# Substitutions in a nanobody against a Nitrosomonas phage tail assembly chaperone

The nanobody covers a surface of the Nitrosomonas phage tail assembly chaperone comprising an acidic helix, neighbouring strands and a loop, with hydrophobic side chains between them. All structures and outcomes described here are computed, and none is measured.

Target sequence: MAFKIAKNPTFKSRVEVDTPNHKGGHDRSTFMAEFSRTTVQELEELRKVPQADVMRRKLVGWDEFNGDDNQPVEYNEDTLEALISVPEALLGLTNAFWGSVVKGREKN

Starting binder: EVQLLESGGGEVQPGGSLRLSCAASGFTISDYNMSWYRQAPGKQREWVSIIKPDGSTKYAESVKGRFTISRDNAKNTLYLQMSSLRAEDTAVYYCARVDLIFPPNQNPKIKFYWGQGTLVTVKP

Computed backbone of the complex, before any changes:
């Protein structure tokens, strides 16, 4: 079996977003993020930039993400910026991305 | 109450220019990402451009170099300067504000605030 590096492949990771609630705890939302795959050299570069910029570069789509009409919301620059402007969402995305590229292979 | 009101649409020859305006009320536009979208007949609404609170901008590839998004914070008004217009730019143009909602134990939701739209027709 030959090892193969495909240009522009992606992977999906589940994102958990924990927002503070009025009871002193948190509420959890989830969705599926799609990220472009990363070389070792790119990972070194991404460790040096703000996480919002990592997401602008590596987040390329999503699933399980609806509008207020309960229809899927298409990924675009506007919806990307809306998502990453929420601190809890940016944290969830960051955890999903780095967890997947560093340690995601230890589980199935 | 969030309200957005577009104006400035009309008919133009290919290669011509128009400036669209969007008067906002109920919020301060410089505190939010503000965007333009357009919808051609029979097609899905598509993103055109965004301006962020820090003043940075981005454009869809199809309009880059021809359209300029801007705002006047004193007038609470968003603009789209369109130049080198082509037949494929014919559409209803909408300004938009996008919010994210994270309901407990549910998938996230996106809420759009739209204006009524303004029609731009580029004659063949």
């Amino acid at each position: 079996m030959a090892f193969k590096i495909a240009k522009n492949p992606t992977f999906k990771s589940r994102v958990e977003v924990d927002t503070p609630n009025h009871k002193g705890g948190h509420d959890r939302s989830t969705f599926m993020a799609e990220f472009s795959r990363t070389t070792v050299q790119e990972l070194e570069e991404l460790r040096k930039v703000p996480q919002a910029d990592v997401m602008r570069r590596k987040l390329v789509g999503w699933d399980e993400f609806n509008g207020d009409d309960n229809q899927p919301v298409e990924y675009n620059e506007d919806t990307l910026e809306a998502l990453i402007s929420v601190p809890e969402a940016l944290l969830g995305l960051t955890n999903a991305f780095w967890g997947s590229v560093v340690k995601g292979r230890e589980k199935n | 109450e969030v309200q957005l009101l577009e104006s400035g649409g009309g008919e133009v020859q290919p290669g011509g220019s128009l400036r669209l305006s969007c008067a906002a009320s109920g919020f301060t536009i410089s505190d939010y990402n503000m965007s333009w979208y357009r919808q051609a007949p029979g097609k899905q609404r598509e993103w055109v451009s965004i301006i962020k609170p820090d003043g940075s901008t981005k454009y869809a590839e199809s309009v880059k170099g021809r359209f300029t998004i801007s705002r006047d914070n004193a007038k609470n008004t968003l603009y789209l300067q369109m130049s080198s217009l082509r037949a494929e730019d014919t559409a209803v143009y909408y300004c938009a504000r996008v919010d994210l909602i994270f309901p407990p134990n549910q998938n996230p939701k996106i809420k759009f605030y739209w204006g009524q739209g303004t029609l731009v027709t580029v004659k063949p």

Numbering is sequential along each chain, not by an antibody scheme. Each design is made from and compared with the incumbent, the best design so far, and its substitutions carry forward only if it becomes the incumbent.

## 1. F112N

With the starting binder as the baseline, F112N lowers predicted affinity. Phe112 in CDR3 only grazes target Val73, Asp78 and Thr79, but asparagine makes no lasting contact, suggesting that even light coverage here helps.

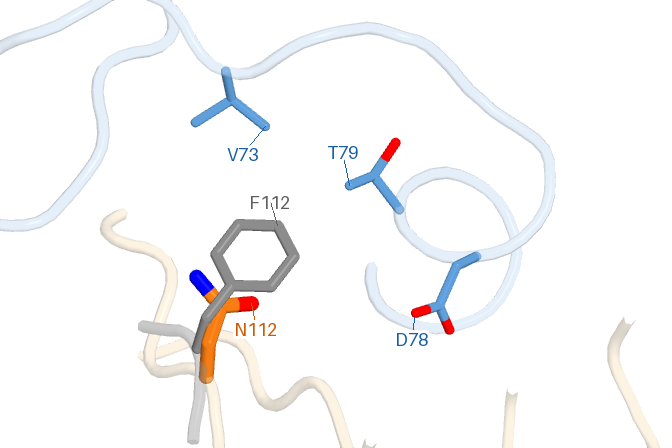
F112N beside target Val73, Asp78 and Thr79, with the old side chain gray, the new one orange and target residues blue. Dashes in these pictures mark polar contacts in a single prediction; the text counts only contacts that most of the models share.

## 2. S35N/K58L

The binder with S35N/K58L is predicted to match the incumbent. In CDR1, Asn35 preserves the hydrogen bond to target Asp78. In CDR2, Leu58 gives up a salt bridge to target Glu77 but rests against Glu81 and removes a positive charge near Arg56, effects that may cancel.

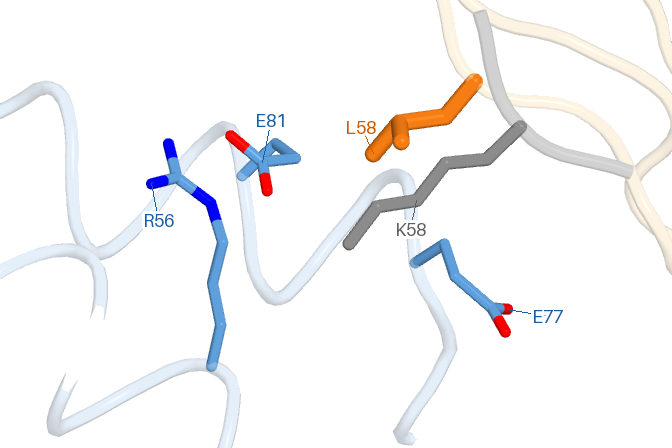
K58L beside target Arg56, Glu77 and Glu81.

## 3. P103T

According to the prediction, P103T makes the binder no better or worse at holding the target. This CDR3 position loses its backbone hydrogen bond to target Ser29, apparently at little cost.

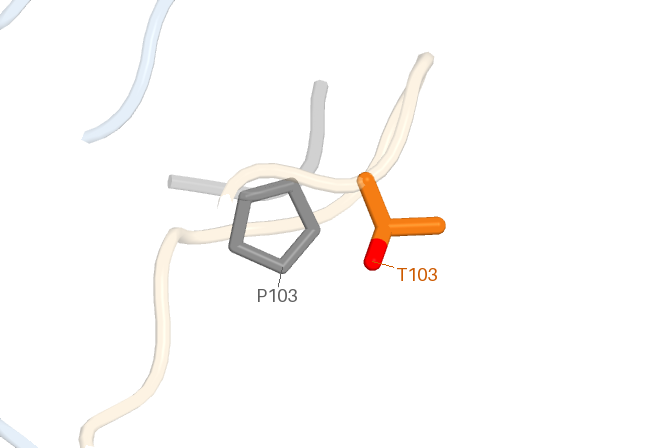
P103T, with the old binder laid onto the new pose.

## 4. N33D

N33D in the binder is predicted to weaken binding. Asn33 in CDR1 brushes target Glu81 and Ala82, whereas aspartate sets a negative charge beside Glu81, probably repelling the acidic helix.

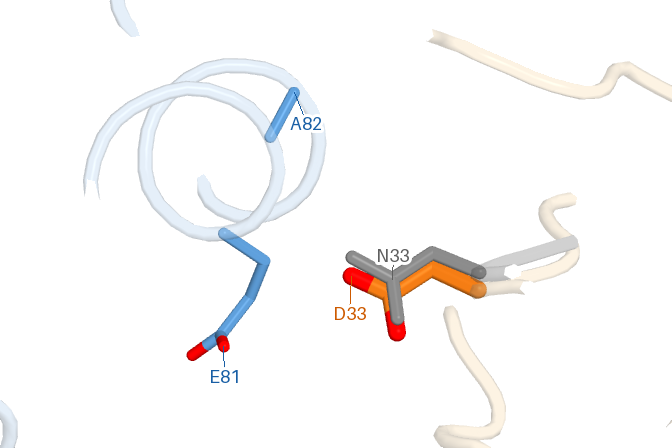
N33D beside target Glu81 and Ala82.

## 5. S35G/I110N

Relative to the incumbent, S35G/I110N sharply lowers predicted affinity. It removes the hydroxyl that bonds to target Asp78 and the CDR3 side chain lying against target Phe65, Val73 and Thr79. The variant cannot be placed reliably, and the two effects cannot be separated.

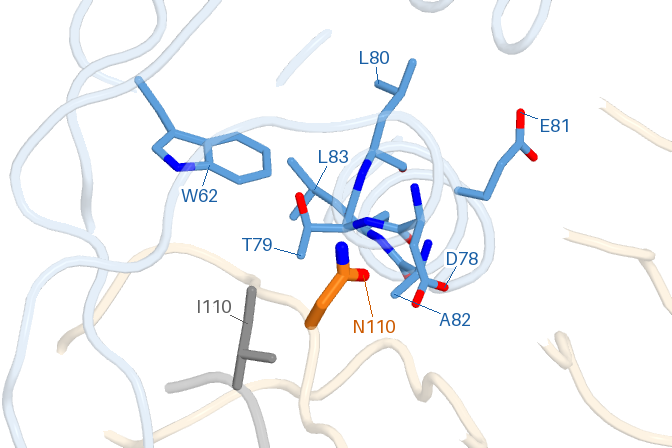
I110N laid onto the earlier pose, near target Trp62, Thr79 and Leu83.

## 6. F102L/P103V

The binder with F102L/P103V is predicted to outbind the incumbent and replaces it. In CDR3, Leu102 keeps target Val17 and Thr19 but loses Ser29, Val86 and Ala89, while Val103 retains the backbone bond to Ser29. These contacts do not explain the gain.

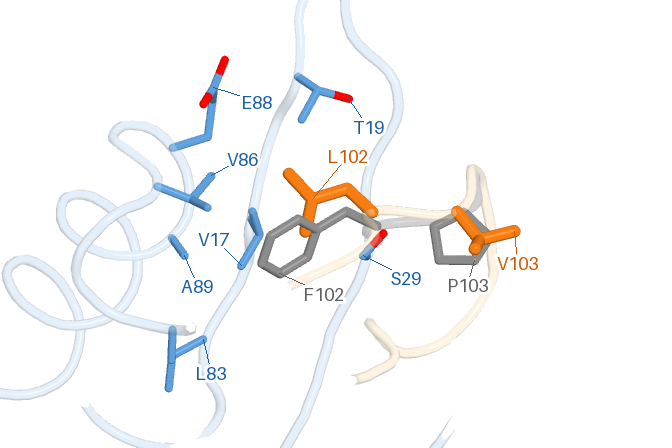
F102L/P103V near target Val17, Thr19, Ser29 and Val86.

## 7. I50D/P104K

In the prediction, I50D/P104K makes the binder far worse at holding the target. Ile50 in CDR2 lies against target Glu81, whereas aspartate faces the like charges of Glu77 and Asp78. Lys104 keeps proline's contact with target Asp27, so repulsion at the helix is the likelier cause, though it is not isolated.

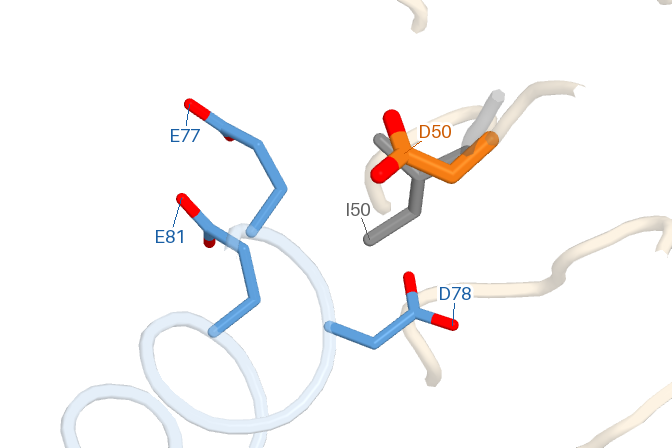
I50D beside target Glu77, Asp78 and Glu81.

## 8. S35I/L100A

S35I/L100A in the binder leaves predicted binding as it is. Ile35 touches target Asp78 without serine's hydrogen bond. In CDR3, Ala100 loses target Phe65 and Val86, keeps Leu83 and adds Ala82. Binder Leu102 now reaches Val86, which may compensate.

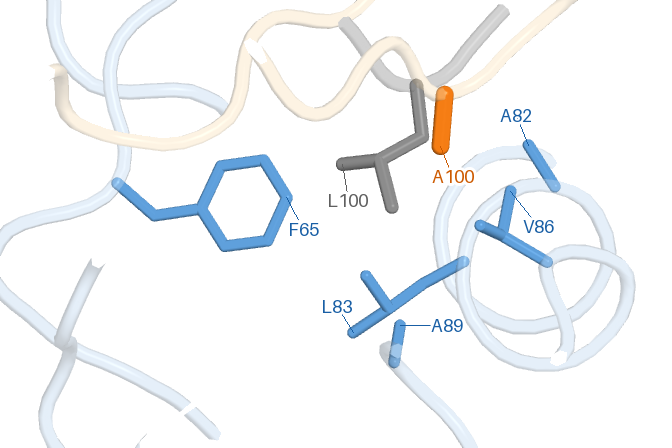
L100A near target Phe65, Ala82, Leu83 and Val86.

## 9. L100V/F112H

Against the incumbent, L100V/F112H keeps predicted affinity at baseline. Val100 exchanges target Phe65 for Ala82, staying on the same hydrophobic patch. His112 only skims target Thr79, where phenylalanine sits more closely.

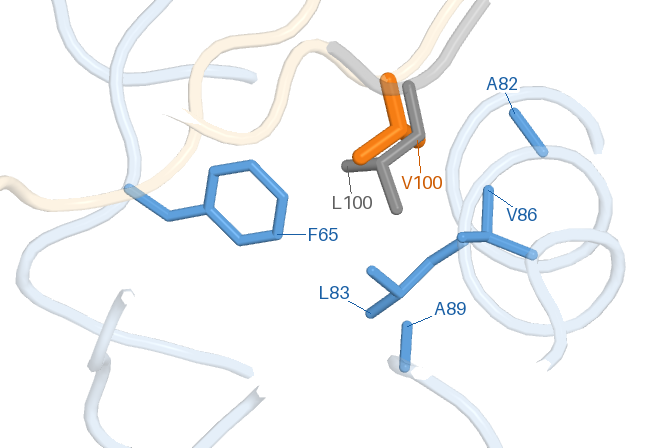
L100V near target Phe65, Ala82, Leu83 and Val86.

## 10. L100I/N105Y

The binder with L100I/N105Y is expected to match the incumbent. Ile100 adds target Ala82 to leucine's contacts. Tyr105 keeps the backbone pairing with target Arg28 and gains a hydrogen bond to Asp27, yet the added contacts bring no evident benefit.

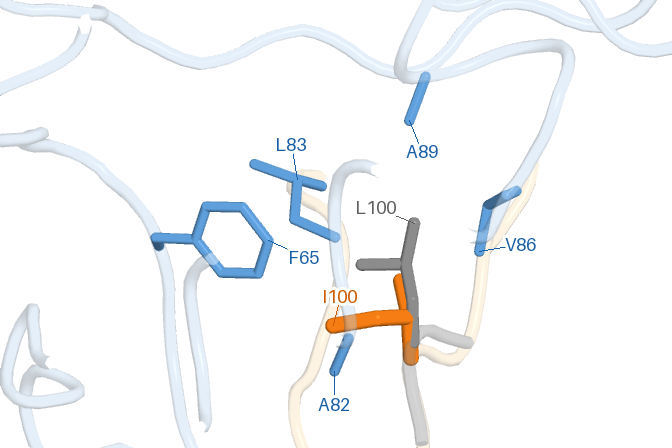
L100I near target Phe65, Ala82, Leu83 and Val86.

## 11. I110T

According to the prediction, I110T makes the binder better at holding the target, and this design becomes the incumbent. Like isoleucine, threonine touches target Phe65 and Val73 and pairs its backbone with Asn66 and Asp68. The gain is unexplained locally, although a new hydrogen bond from binder Asn107 to the backbone of target Thr30 may contribute.

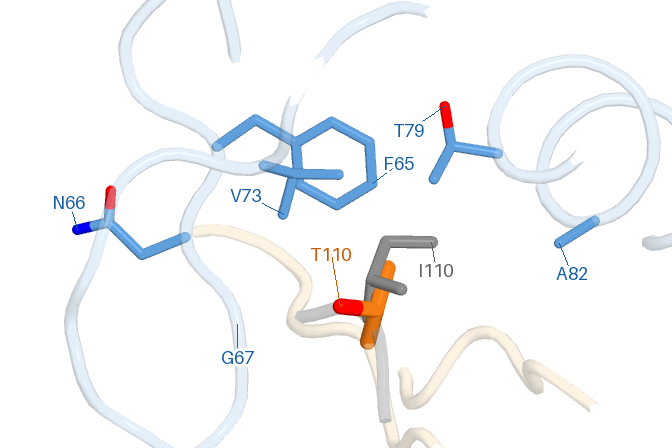
I110T beside target Phe65, Asn66 and Val73.

## 12. N105E/N107E

N105E/N107E in the binder greatly weakens predicted binding. Glu105 still pairs with target Arg28, but Glu107 trades hydrogen bonds to the backbone of target Thr30 and Glu64 for one to Asn66. Those losses and added negative charge near an acidic surface are both plausible causes.

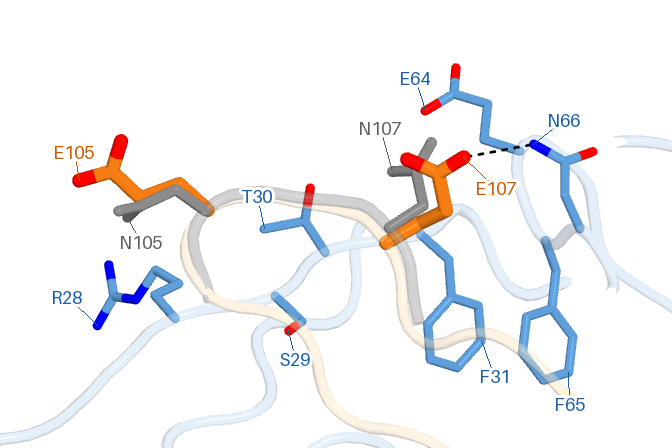
N105E/N107E near target Arg28, Thr30, Glu64 and Asn66.

## 13. P108L

With the incumbent as the baseline, P108L lowers predicted affinity. Leucine keeps proline's contacts with target Phe31 and Phe65 and adds Ser29 and a backbone bond to Asn66, but binder Asn107 loses its bond to target Thr30. Proline's rigidity may help shape CDR3.

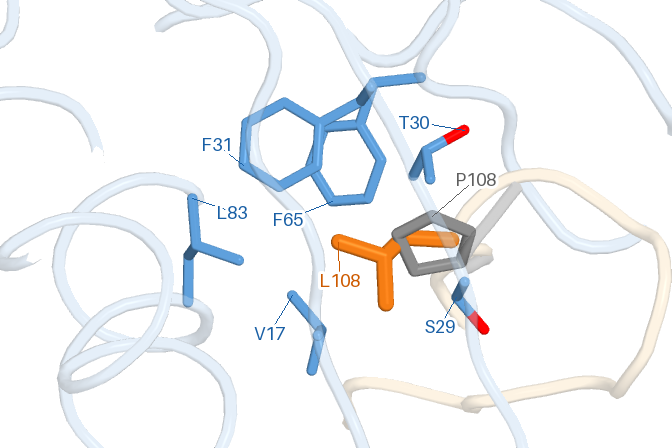
P108L beside target Ser29, Phe31 and Phe65.

## 14. N107Y

The binder with N107Y is predicted to underperform the incumbent. Tyrosine lies against target Thr30 and Glu64 without bonding to their backbone, suggesting that bulk cannot replace the small amide's hydrogen bonds.

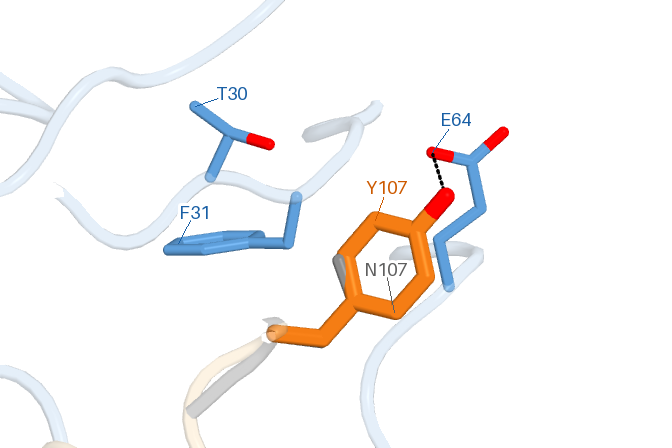
N107Y beside target Thr30, Phe31 and Glu64.

## 15. S35Y/P108W

As modelled, S35Y/P108W makes the binder far worse at holding the target. Large rings replace the serine at target Asp78 and the proline at target Phe31 and Phe65. Crowding at either site is possible, but no dependable bound arrangement emerges to show it.

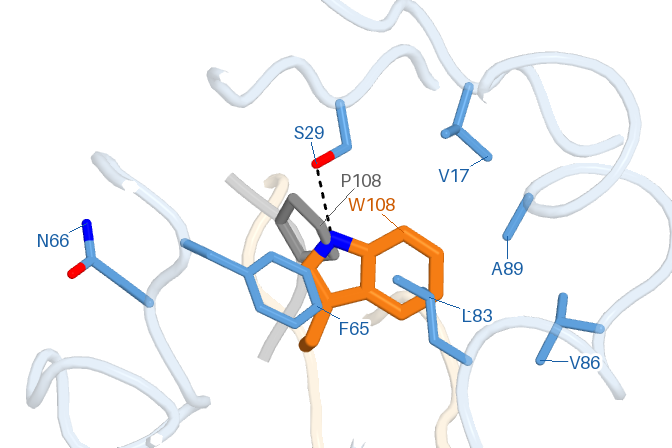
P108W near target Val17, Ser29, Phe65 and Leu83.

## 16. N107I/T110K

N107I/T110K in the binder is predicted to weaken binding severely. Isoleucine lacks the amide that bonds to target Thr30 and Glu64, and lysine would bring charge to hydrophobic target Phe65 and Val73. Either could be responsible, and the modelled complex is too uncertain to decide.

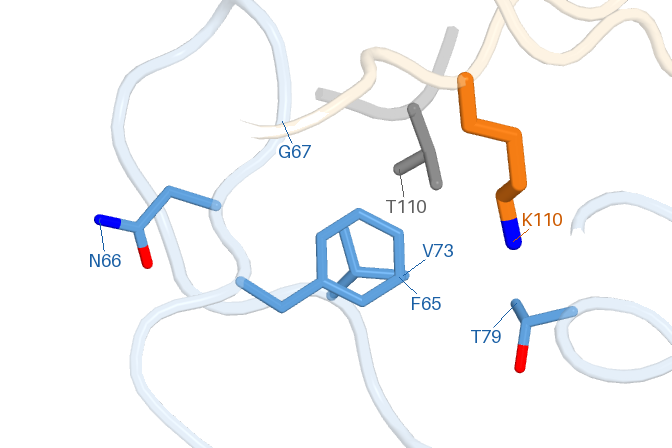
T110K near target Phe65, Val73 and Thr79.

## 17. K109V

Relative to the incumbent, K109V greatly lowers predicted affinity. Lysine's hydrogen bond to target Asn70 gives way to contact with Asp68. Binder Val103 and Asn105 also lose their backbone bonds to target Ser29 and Arg28, which suggests a wider shift of CDR3.

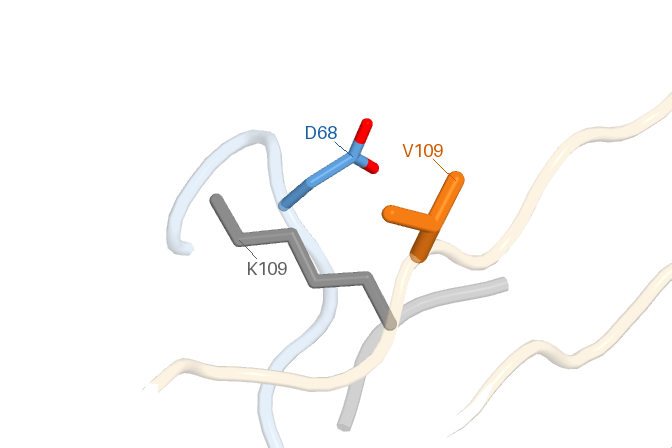
K109V beside target Asp68, with the old binder laid onto the new pose.

## 18. L100I/T110F

The binder with L100I/T110F is predicted to outbind the incumbent by a wide margin and takes its place. Phe110 keeps threonine's contacts and extends to target Trp62 and Thr79, while Ile100 adds target Ala82. Because L100I brings no gain alongside N105Y, the ring is the likelier contributor.

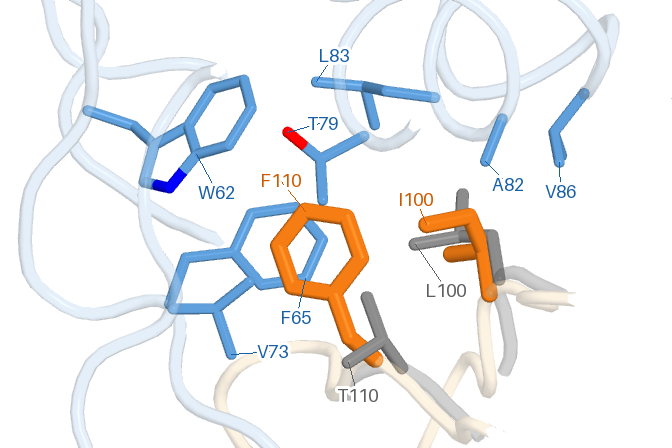
L100I/T110F near target Trp62, Phe65, Thr79 and Ala82.

## 19. F110L

According to the prediction, F110L makes the binder far worse at holding the target. Leucine retains the backbone bonds and target Phe65, Val73 and Thr79 but falls short of Trp62. With Ile100 unchanged, this isolates the value of phenylalanine, which probably fills the site more completely.

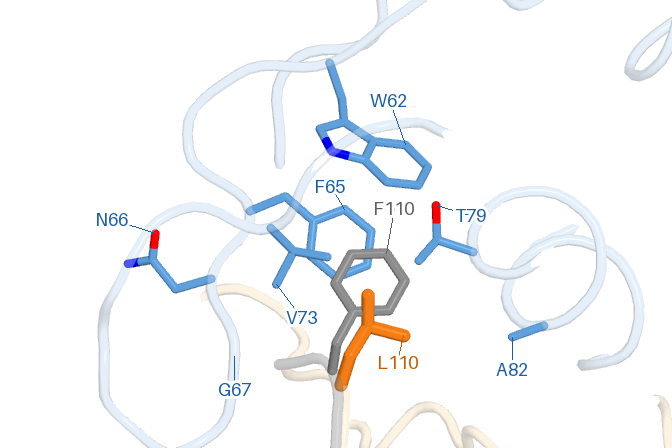
F110L near target Trp62, Phe65, Val73 and Thr79.

## The best design and what the predictions favor

Design 18 ranks best. It carries L100I/F102L/P103V/I110F relative to the start, is predicted to bind far better, and has a confidently modelled interface.

Final sequence: EVQLLESGGGEVQPGGSLRLSCAASGFTISDYNMSWYRQAPGKQREWVSIIKPDGSTKYAESVKGRFTISRDNAKNTLYLQMSSLRAEDTAVYYCARVDIILVPNQNPKFKFYWGQGTLVTVKP

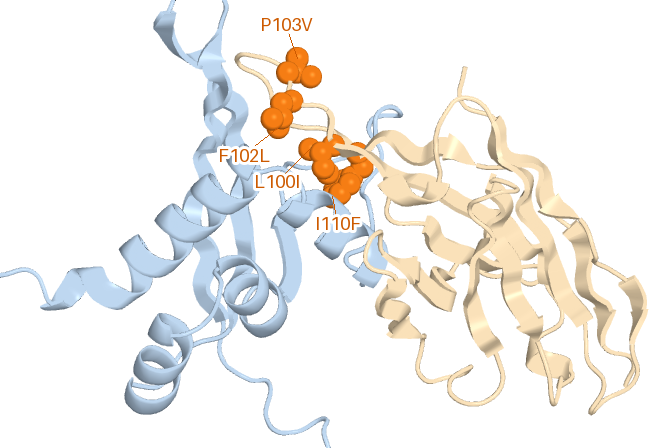
The final complex, with the target pale blue, the binder pale orange and side chains that differ from the start as orange spheres.

The predictions favor a CDR3 that bonds through its backbone to target Arg28, Ser29, Asn66 and Asp68 while covering the hydrophobic residues between them. Binder position 110 does best with phenylalanine reaching target Trp62. Hydrophobicity alone does not account for this position, since threonine outranks isoleucine. Nearby, the binder's small amide at 107, proline at 108, lysine at 109 and ring at 112 each outrank their single replacements. Position 100 accepts several aliphatic side chains, and Leu102 and Val103 are favored as a pair.

Against the acidic helix, the favored binder offers hydrogen bonds from Ser35 and framework Tyr37, nonpolar contact from Trp47, Ile50 and Val98, and salt bridges from Lys52 and Lys58, although positions 35 and 58 tolerate some change. The predictions disfavor negative charge at binder position 33. On the weaker evidence of paired substitutions, they also disfavor acidic residues at 50, 105 or 107, large rings at 35 or 108, glycine at 35, and asparagine or lysine at 110.